Designing an antibody Fv against a Streptomyces peptidoglycan binding-like domain-containing protein

Target sequence, possibly a single domain of the protein: MDRLPSHEPPPSPTPILRFGDSGPEVESLQRLLVRKGLYKGKIHGRFDRGVRQALSKFQLALRIENDEWGTYGPATRRALEE

Starting Fv, with each chain numbered sequentially: VH: QVQLQESGPGLVKPSETLSLTCTVSGFSISTDSLHWVRQAPGKGLEWLGVIYNDEFPNYNTPFTSRLTISVDTSKNQFSLKLSSVTAADTAVYYCAREEEDAFDHWGQGTLVTVSS VL: EIVLTQSPDFQSVTPKEKVTITCRASQSVKGFLHWYQQKPDQSPKLLIKHASTLASGIPSRFSGSGSGTDFTLTINSLEAEDAATYYCQQTYSELLTFGQGTKLEIK

Structure prediction before any mutation:
Amino acid sequence: MDRLPSHEPPPSPTPILRFGDSGPEVESLQRLLVRKGLYKGKIHGRFDRGVRQALSKFQLALRIENDEWGTYGPATRRALEE
Amino acid sequence: QVQLQESGPGLVKPSETLSLTCTVSGFSISTDSLHWVRQAPGKGLEWLGVIYNDEFPNYNTPFTSRLTISVDTSKNQFSLKLSSVTAADTAVYYCAREEEDAFDHWGQGTLVTVSS
Amino acid sequence: EIVLTQSPDFQSVTPKEKVTITCRASQSVKGFLHWYQQKPDQSPKLLIKHASTLASGIPSRFSGSGSGTDFTLTINSLEAEDAATYYCQQTYSELLTFGQGTKLEIK
């Protein structure tokens, strides 16, 4: 177990979101992507090609290499949600 | 109002390059996915490729060595170049906009005939 | 490559009848299946997106169902203007594919 400086253990990770997923987590992602100007589709809670494309563009621009391209993994989440 | 219109020569000689332009209006070409689809006479629809957000082309496997899809945002134009054509490339060529994965707007199509 | 196989290839139908067209995918496309109508010498027109969502301006006699590999387009009371070729399309793969088409004619 890594020792964190004066911090509690990190929270349990949220699930990785990927193409074909659906639900409120995808809906929240869509709202965030719209707010950042990265996604032009509807907020329907489906991880569609538009969501995948927006994430890939974001990952490329920020050189995020630790997540699978086009997925909402931990590194991509940290970068987008800041 | 969203509109797409294909233009280009209707006749191309074998071994030459087919070059088409799709002029768009009513949406931003830099933020949407734009596709090329073709239909040989009497045949079904064949997807050729896409450019995502004017930056990310992806081509159907048979065309990866011959197809270039590009965009000129200053002219609201979306282009297709298909090199080394043969009679098998004779078709009606369509450009189409993708919204929420579906092709909600299509151009009228332009017939390109490859003939000696 | 995901192959979409439509059935039937051709059907001659009487107005007011219920028409059913099927599309079978060679592997799961989840809900990423769309339907288009193409009349002679016209561009395709979006009918149904995501298996069951009616596109804007499409009459309610059209409906779609299915998920995974088996999908159905239904026309509940055929109109003469519905004579056309119908295509399914999957957008789950990065390599998009269309079904071979189903031609409907009016008797």

Nothing here was measured in a laboratory: every structure and every outcome is a computed prediction.

True or false: heavy-chain Y52H + N53D with light-chain E94L strengthens binding to the target.

Prediction: False; modelled binding gets weaker. Neither the starting design nor this variant of CDR-H2 and CDR-L3 can be placed reliably on the target, so contacts cannot explain the decline. The starting design remains the incumbent, the best so far, on which the next variant is built.

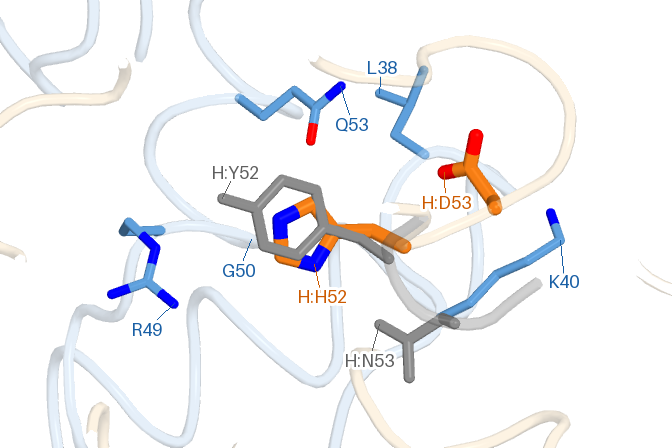
Heavy-chain Y52H + N53D near target L38, K40, R49 and Q53, with the old binder laid onto the new pose (old side chains gray, new ones orange, target residues blue). Here and below, any dashes link polar atoms that lie close in one sampled model; the discussion ignores those that don't recur across predictions.

Does heavy-chain Y52F + E99D reduce how well the binder holds onto the target?

Prediction: No, the computed hold becomes firmer, and both replacements are kept. A definite binding arrangement emerges, with heavy-chain F52 in CDR-H2 lying against target R49 and Q53, and heavy-chain D99 in CDR-H3 forming a salt bridge with target K42. Losing the hydroxyl may let the ring settle against the target helix, though neither replacement is tested alone.

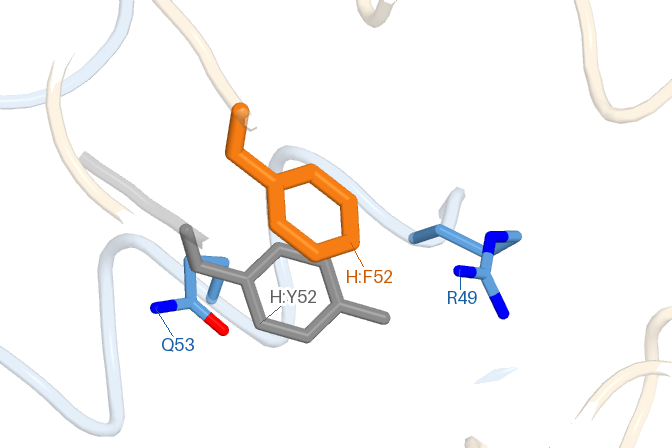
Heavy-chain Y52F beside target R49 and Q53.

Would you expect light-chain K30R + Y92Q to loosen the binder's hold?

Prediction: No, it tightens the modelled hold, and this variant becomes the incumbent. In CDR-L1, the lysine only grazes target F19, whereas arginine hydrogen-bonds to its backbone. In CDR-L3, glutamine gives up the tyrosine's packing on target F19 but keeps a backbone hydrogen bond to target R52. Elsewhere, the salt bridge to target K42 passes from heavy-chain D99 to D32, heavy-chain H35 hydrogen-bonds to target R49, and heavy-chain F52 reaches target G50. The gain may be spread across the interface.

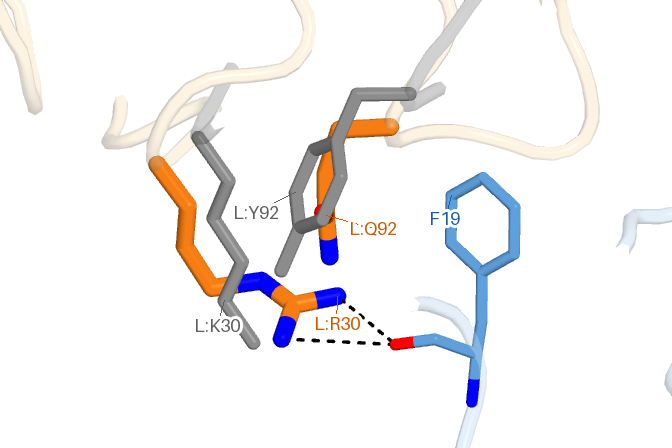
Light-chain K30R + Y92Q around target F19.

True or false: heavy-chain D32N + H35D + E100D improves binding.

Prediction: True, computed binding improves, and all three carry forward. In CDR-H1, heavy-chain N32 loses the salt bridge to target K42, while heavy-chain D35 turns a hydrogen bond with target R49 into a salt bridge. In CDR-H3, the shorter heavy-chain D100 still rests against target R46 and now pairs with its charge. Heavy-chain D101 also gains packing on target D48 and R49 and a hydrogen bond to the latter's backbone. Matching acids to these arginines plausibly outweighs the lost bridge.

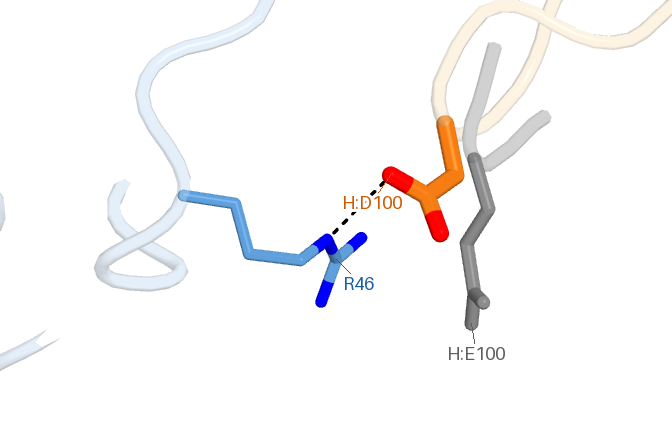
Heavy-chain E100D beside target R46.

Does heavy-chain D35M + F56Y + P57I weaken the binder's grip?

Prediction: Yes, the expected grip is far weaker, and the incumbent stays. Methionine cannot supply the salt bridge from heavy-chain D35 to target R49. The CDR-H2 replacements alter a ring that lies against target Q53 and K57, and a proline that brushes target Q53 and may shape the loop. The lost charge is a reasonable suspect, but the variant has no dependable placement to inspect.

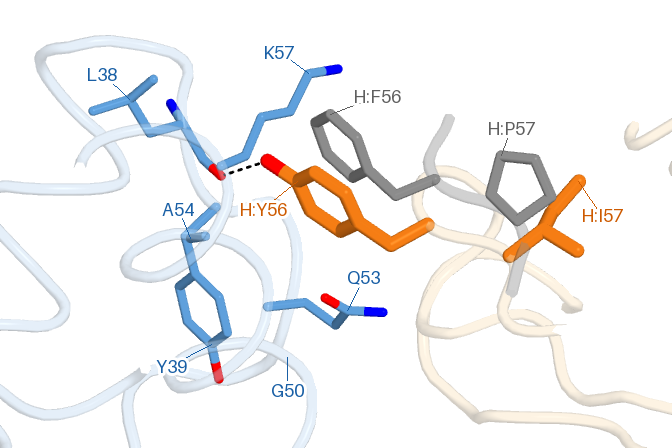
Heavy-chain F56Y + P57I near target L38, Y39, Q53 and K57.

Would you expect heavy-chain F52W + N53D to loosen the hold?

Prediction: Yes, the modelled hold loosens greatly, so neither is kept. Tryptophan covers target R49, G50 and Q53 as phenylalanine does. Heavy-chain N53 lies against target K40 and G41, but aspartate instead pairs with target K57. Light-chain Q92 loses its bond to target R52, and heavy-chain D100 gains contact with target H44 while approaching the like-charged target D48. The new salt bridge may come at the price of a poorer overall fit.

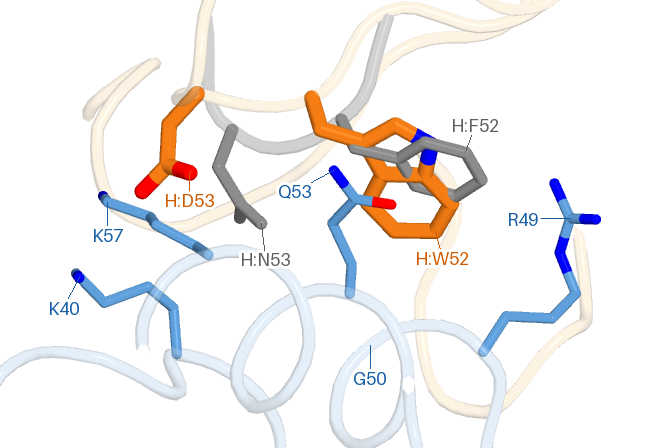
Heavy-chain F52W + N53D near target K40, R49, Q53 and K57, with the old binder laid onto the new pose.

True or false: heavy-chain S30G + F52L strengthens binding.

Prediction: False; computed binding gets much weaker, and the variant, whose position on the target is uncertain, is dropped. Heavy-chain S30 in CDR-H1 only skims target K40, whereas heavy-chain F52 covers target R49, G50 and Q53. Leucine may be a poor substitute for that flat ring, although glycine could also make CDR-H1 too flexible.

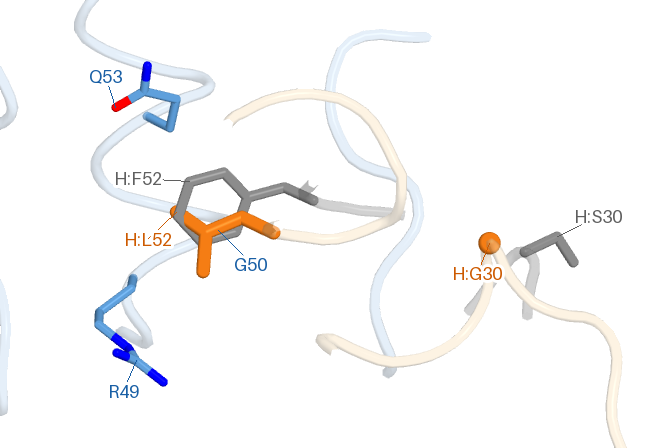
Heavy-chain S30G + F52L with target R49, G50 and Q53.

Does heavy-chain F52Q with light-chain T91Q reduce the binder's hold?

Prediction: Yes, the expected hold falls sharply, and the incumbent stands. A flexible, polar side chain replaces the ring on the target helix. In CDR-L3, a longer side chain replaces a threonine that lightly touches target F19, R49 and R52. Lost packing or crowding could be responsible, but no trustworthy arrangement emerges to distinguish them.

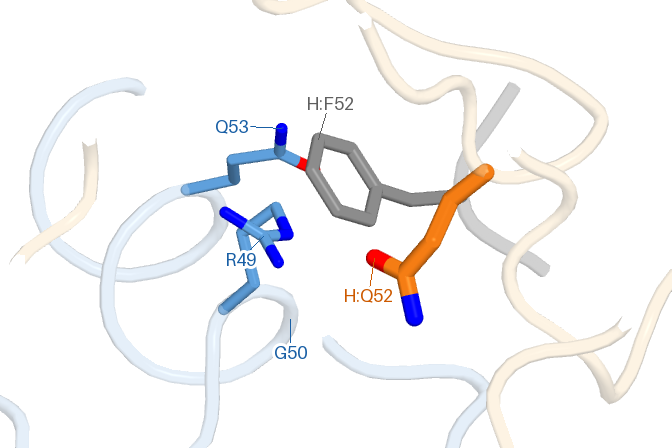
Heavy-chain F52Q with target R49, G50 and Q53.

Would you expect heavy-chain F52W with light-chain S93D to loosen the grip?

Prediction: Yes, the modelled grip loosens, and both are discarded. Tryptophan again meets the same target residues as phenylalanine, and heavy-chain D100 again nears the negative charge of target D48. The new CDR-L3 aspartate, like the serine, only grazes target R52. Both variants with this tryptophan fare poorly, suggesting that its bulk fits less well.

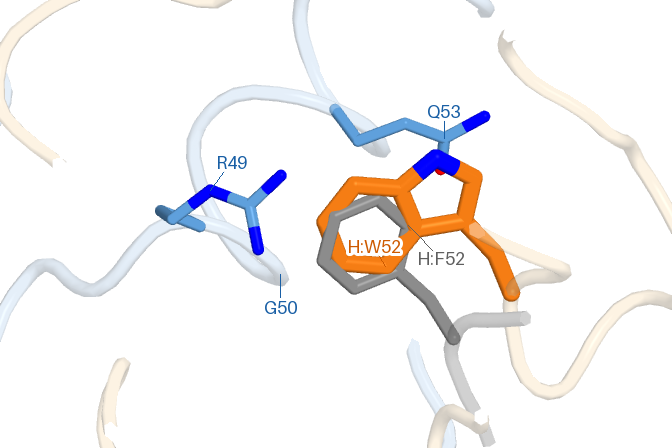
Heavy-chain F52W against target R49, G50 and Q53.

True or false: heavy-chain N53D with light-chain Q92Y makes binding stronger.

Prediction: False; computed binding is far weaker, and the incumbent remains. The aspartate again trades packing on target K40 and G41 for a salt bridge to target K57. The tyrosine regains contact with target F19 and keeps the backbone bond to target R52. Every variant containing heavy-chain N53D has lost ground, which suggests that neutral asparagine suits this spot, though the replacement never appears alone.

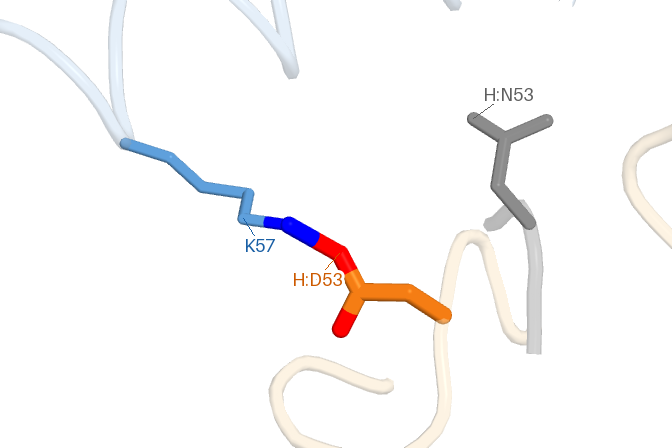
Heavy-chain N53D near target K57, with the old binder laid onto the new pose.

Does heavy-chain F52Y with light-chain Q92Y lessen the hold on the target?

Prediction: Yes, restoring these starting tyrosines greatly reduces the modelled hold, so neither is retained. Heavy-chain Y52 keeps contact with target Q53 but not R49 or G50, and heavy-chain F56 leaves target K57. New packing by light-chain Y92 on target F19 and light-chain H50 on target R46 does not compensate. The hydroxyl on heavy-chain Y52 may keep the ring from sitting close to the helix.

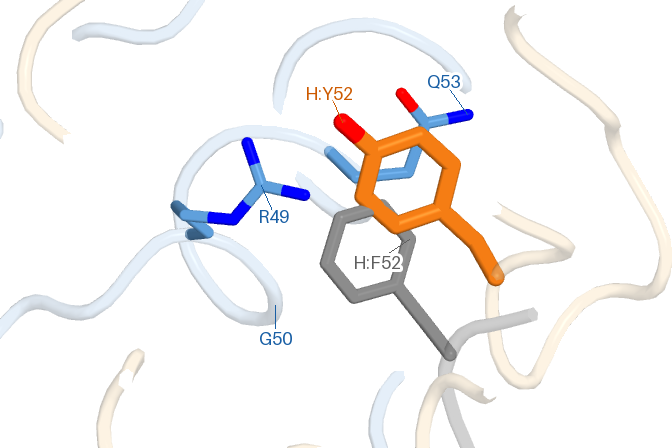
Heavy-chain F52Y with target R49, G50 and Q53.

Would you expect heavy-chain I29V + D54N to loosen the hold?

Prediction: No, the computed hold tightens, and both enter the incumbent. In CDR-H2, heavy-chain D54 forms a salt bridge with target K40; asparagine instead hydrogen-bonds to target Q53 and the backbone of target L38. Neighboring heavy-chain N53 gains packing on target Y39 and a hydrogen bond to the backbone of target K40. An amide can donate hydrogen bonds where a carboxylate cannot, which may suit this loop's exposed backbone. Heavy-chain position 29 in CDR-H1 makes no lasting contact either way, but could act indirectly.

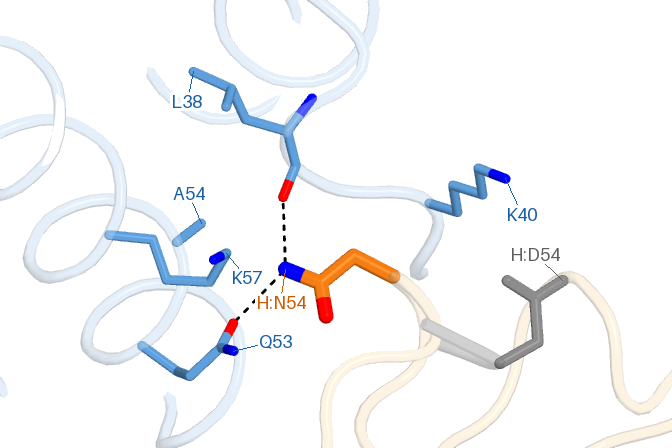
Heavy-chain D54N near target L38, K40 and Q53, with the old binder laid onto the new pose.

True or false: heavy-chain D99E with light-chain E94D strengthens binding.

Prediction: False; modelled binding is essentially unchanged, and the incumbent stays. Glancing contacts become salt bridges, from heavy-chain E99 to target K42 and from light-chain D94 to target R52. These pairings may only repay the cost of taking charged groups out of water.

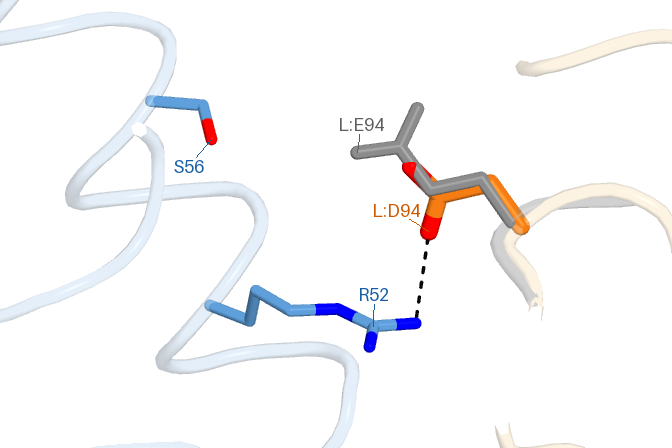
Light-chain E94D beside target R52 and S56.

Does light-chain R30G + F32Y reduce how well the binder holds on?

Prediction: Yes, the expected hold is reduced, and this CDR-L1 variant is set aside. Glycine loses the arginine's hydrogen bond to the backbone of target F19. Tyrosine preserves the ring's packing on target F19 and G20 and adds a hydrogen bond to the latter's backbone, while heavy-chain N53 slips off target Y39. Losing the arginine may cost more than the hydroxyl supplies.

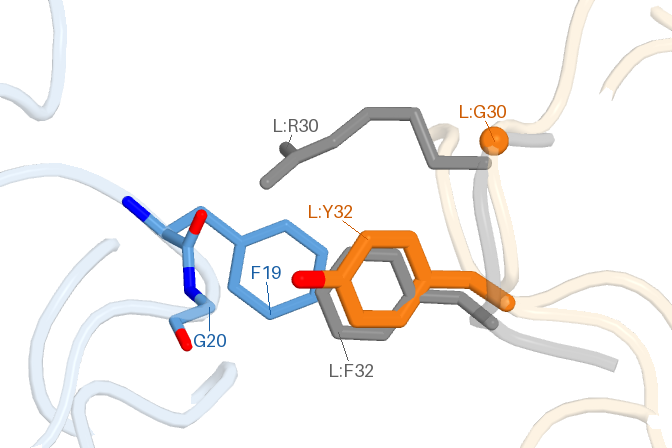
Light-chain R30G + F32Y beside target F19 and G20.

Would you expect heavy-chain F56W + D101N with light-chain F32M to loosen the grip?

Prediction: No, the computed grip is about the same, so the incumbent is retained. Heavy-chain W56 reaches target Q53 as well as K57. Heavy-chain N101 keeps the aspartate's contacts without its like charge beside target D48, but heavy-chain D100 now approaches that acid. Light-chain M32 keeps target F19 and loses G20. Small gains and losses may cancel.

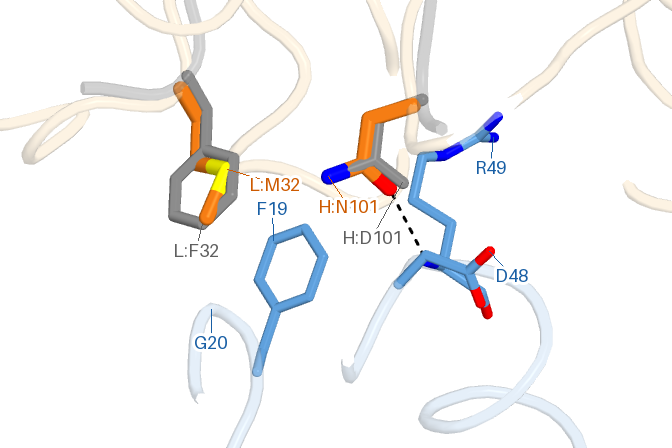
Heavy-chain D101N and light-chain F32M with target F19, G20, D48 and R49.

True or false: heavy-chain V50I + D100Y improves binding.

Prediction: False; modelled binding gets weaker, and neither is kept. Heavy-chain position 50 in CDR-H2 only brushes target R49 with either side chain. The tyrosine spreads over target R46, F47 and D48 and makes hydrogen bonds to the target backbone, while the salt bridge to target R46 passes to heavy-chain D99. However, heavy-chain D101 loses its packing on target D48 and its bond to the backbone of target R49. The large ring may disturb the fit of CDR-H3 despite its new contacts.

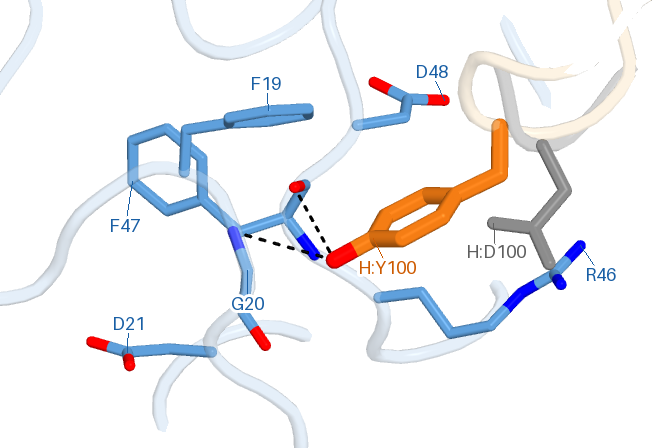
Heavy-chain D100Y near target G20, R46, F47 and D48.

The best design overall carries heavy-chain I29V + D32N + H35D + Y52F + D54N + E99D + E100D and light-chain K30R + Y92Q. It is predicted to bind far better than the starting design, with a confidently modelled interface.

Final sequence: VH: QVQLQESGPGLVKPSETLSLTCTVSGFSVSTNSLDWVRQAPGKGLEWLGVIFNNEFPNYNTPFTSRLTISVDTSKNQFSLKLSSVTAADTAVYYCAREDDDAFDHWGQGTLVTVSS VL: EIVLTQSPDFQSVTPKEKVTITCRASQSVRGFLHWYQQKPDQSPKLLIKHASTLASGIPSRFSGSGSGTDFTLTINSLEAEDAATYYCQQTQSELLTFGQGTKLEIK

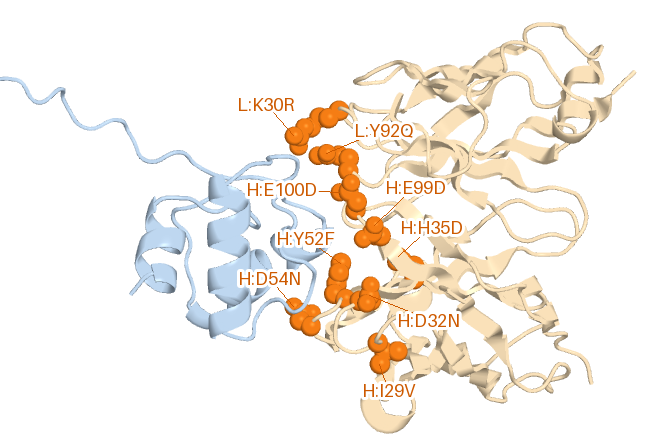
The whole final complex, with the target pale blue, the binder pale orange and side chains that differ from the start as orange spheres.

For this target, the predictions favor acids aimed at its arginines: heavy-chain D35 and E98 at target R49, and heavy-chain D100 at target R46. Light-chain L96 and heavy-chain D101 also enclose target R49, and asparagine appears tolerable in place of that aspartate. Along the target helix, they favor phenylalanine at heavy-chain 52, an aromatic ring at heavy-chain 56 against target K57, and light-chain Q92 bonding through its backbone to target R52. Neutral amides at heavy-chain 53 and 54 suit the target loop from L38 to G41, while light-chain R30 and F32 engage the target loop at F19 and G20.

Because replacements are tested in groups, the cautions are inferences. The predictions discourage larger, more polar or nonaromatic side chains at heavy-chain 52, an acid at heavy-chain 53, removing the acids at heavy-chain 35 and 100, and glycine at light-chain 30. Although the site is rich in positive charge, an extra salt bridge does not reliably improve predicted binding, especially when it displaces packing or backbone hydrogen bonds.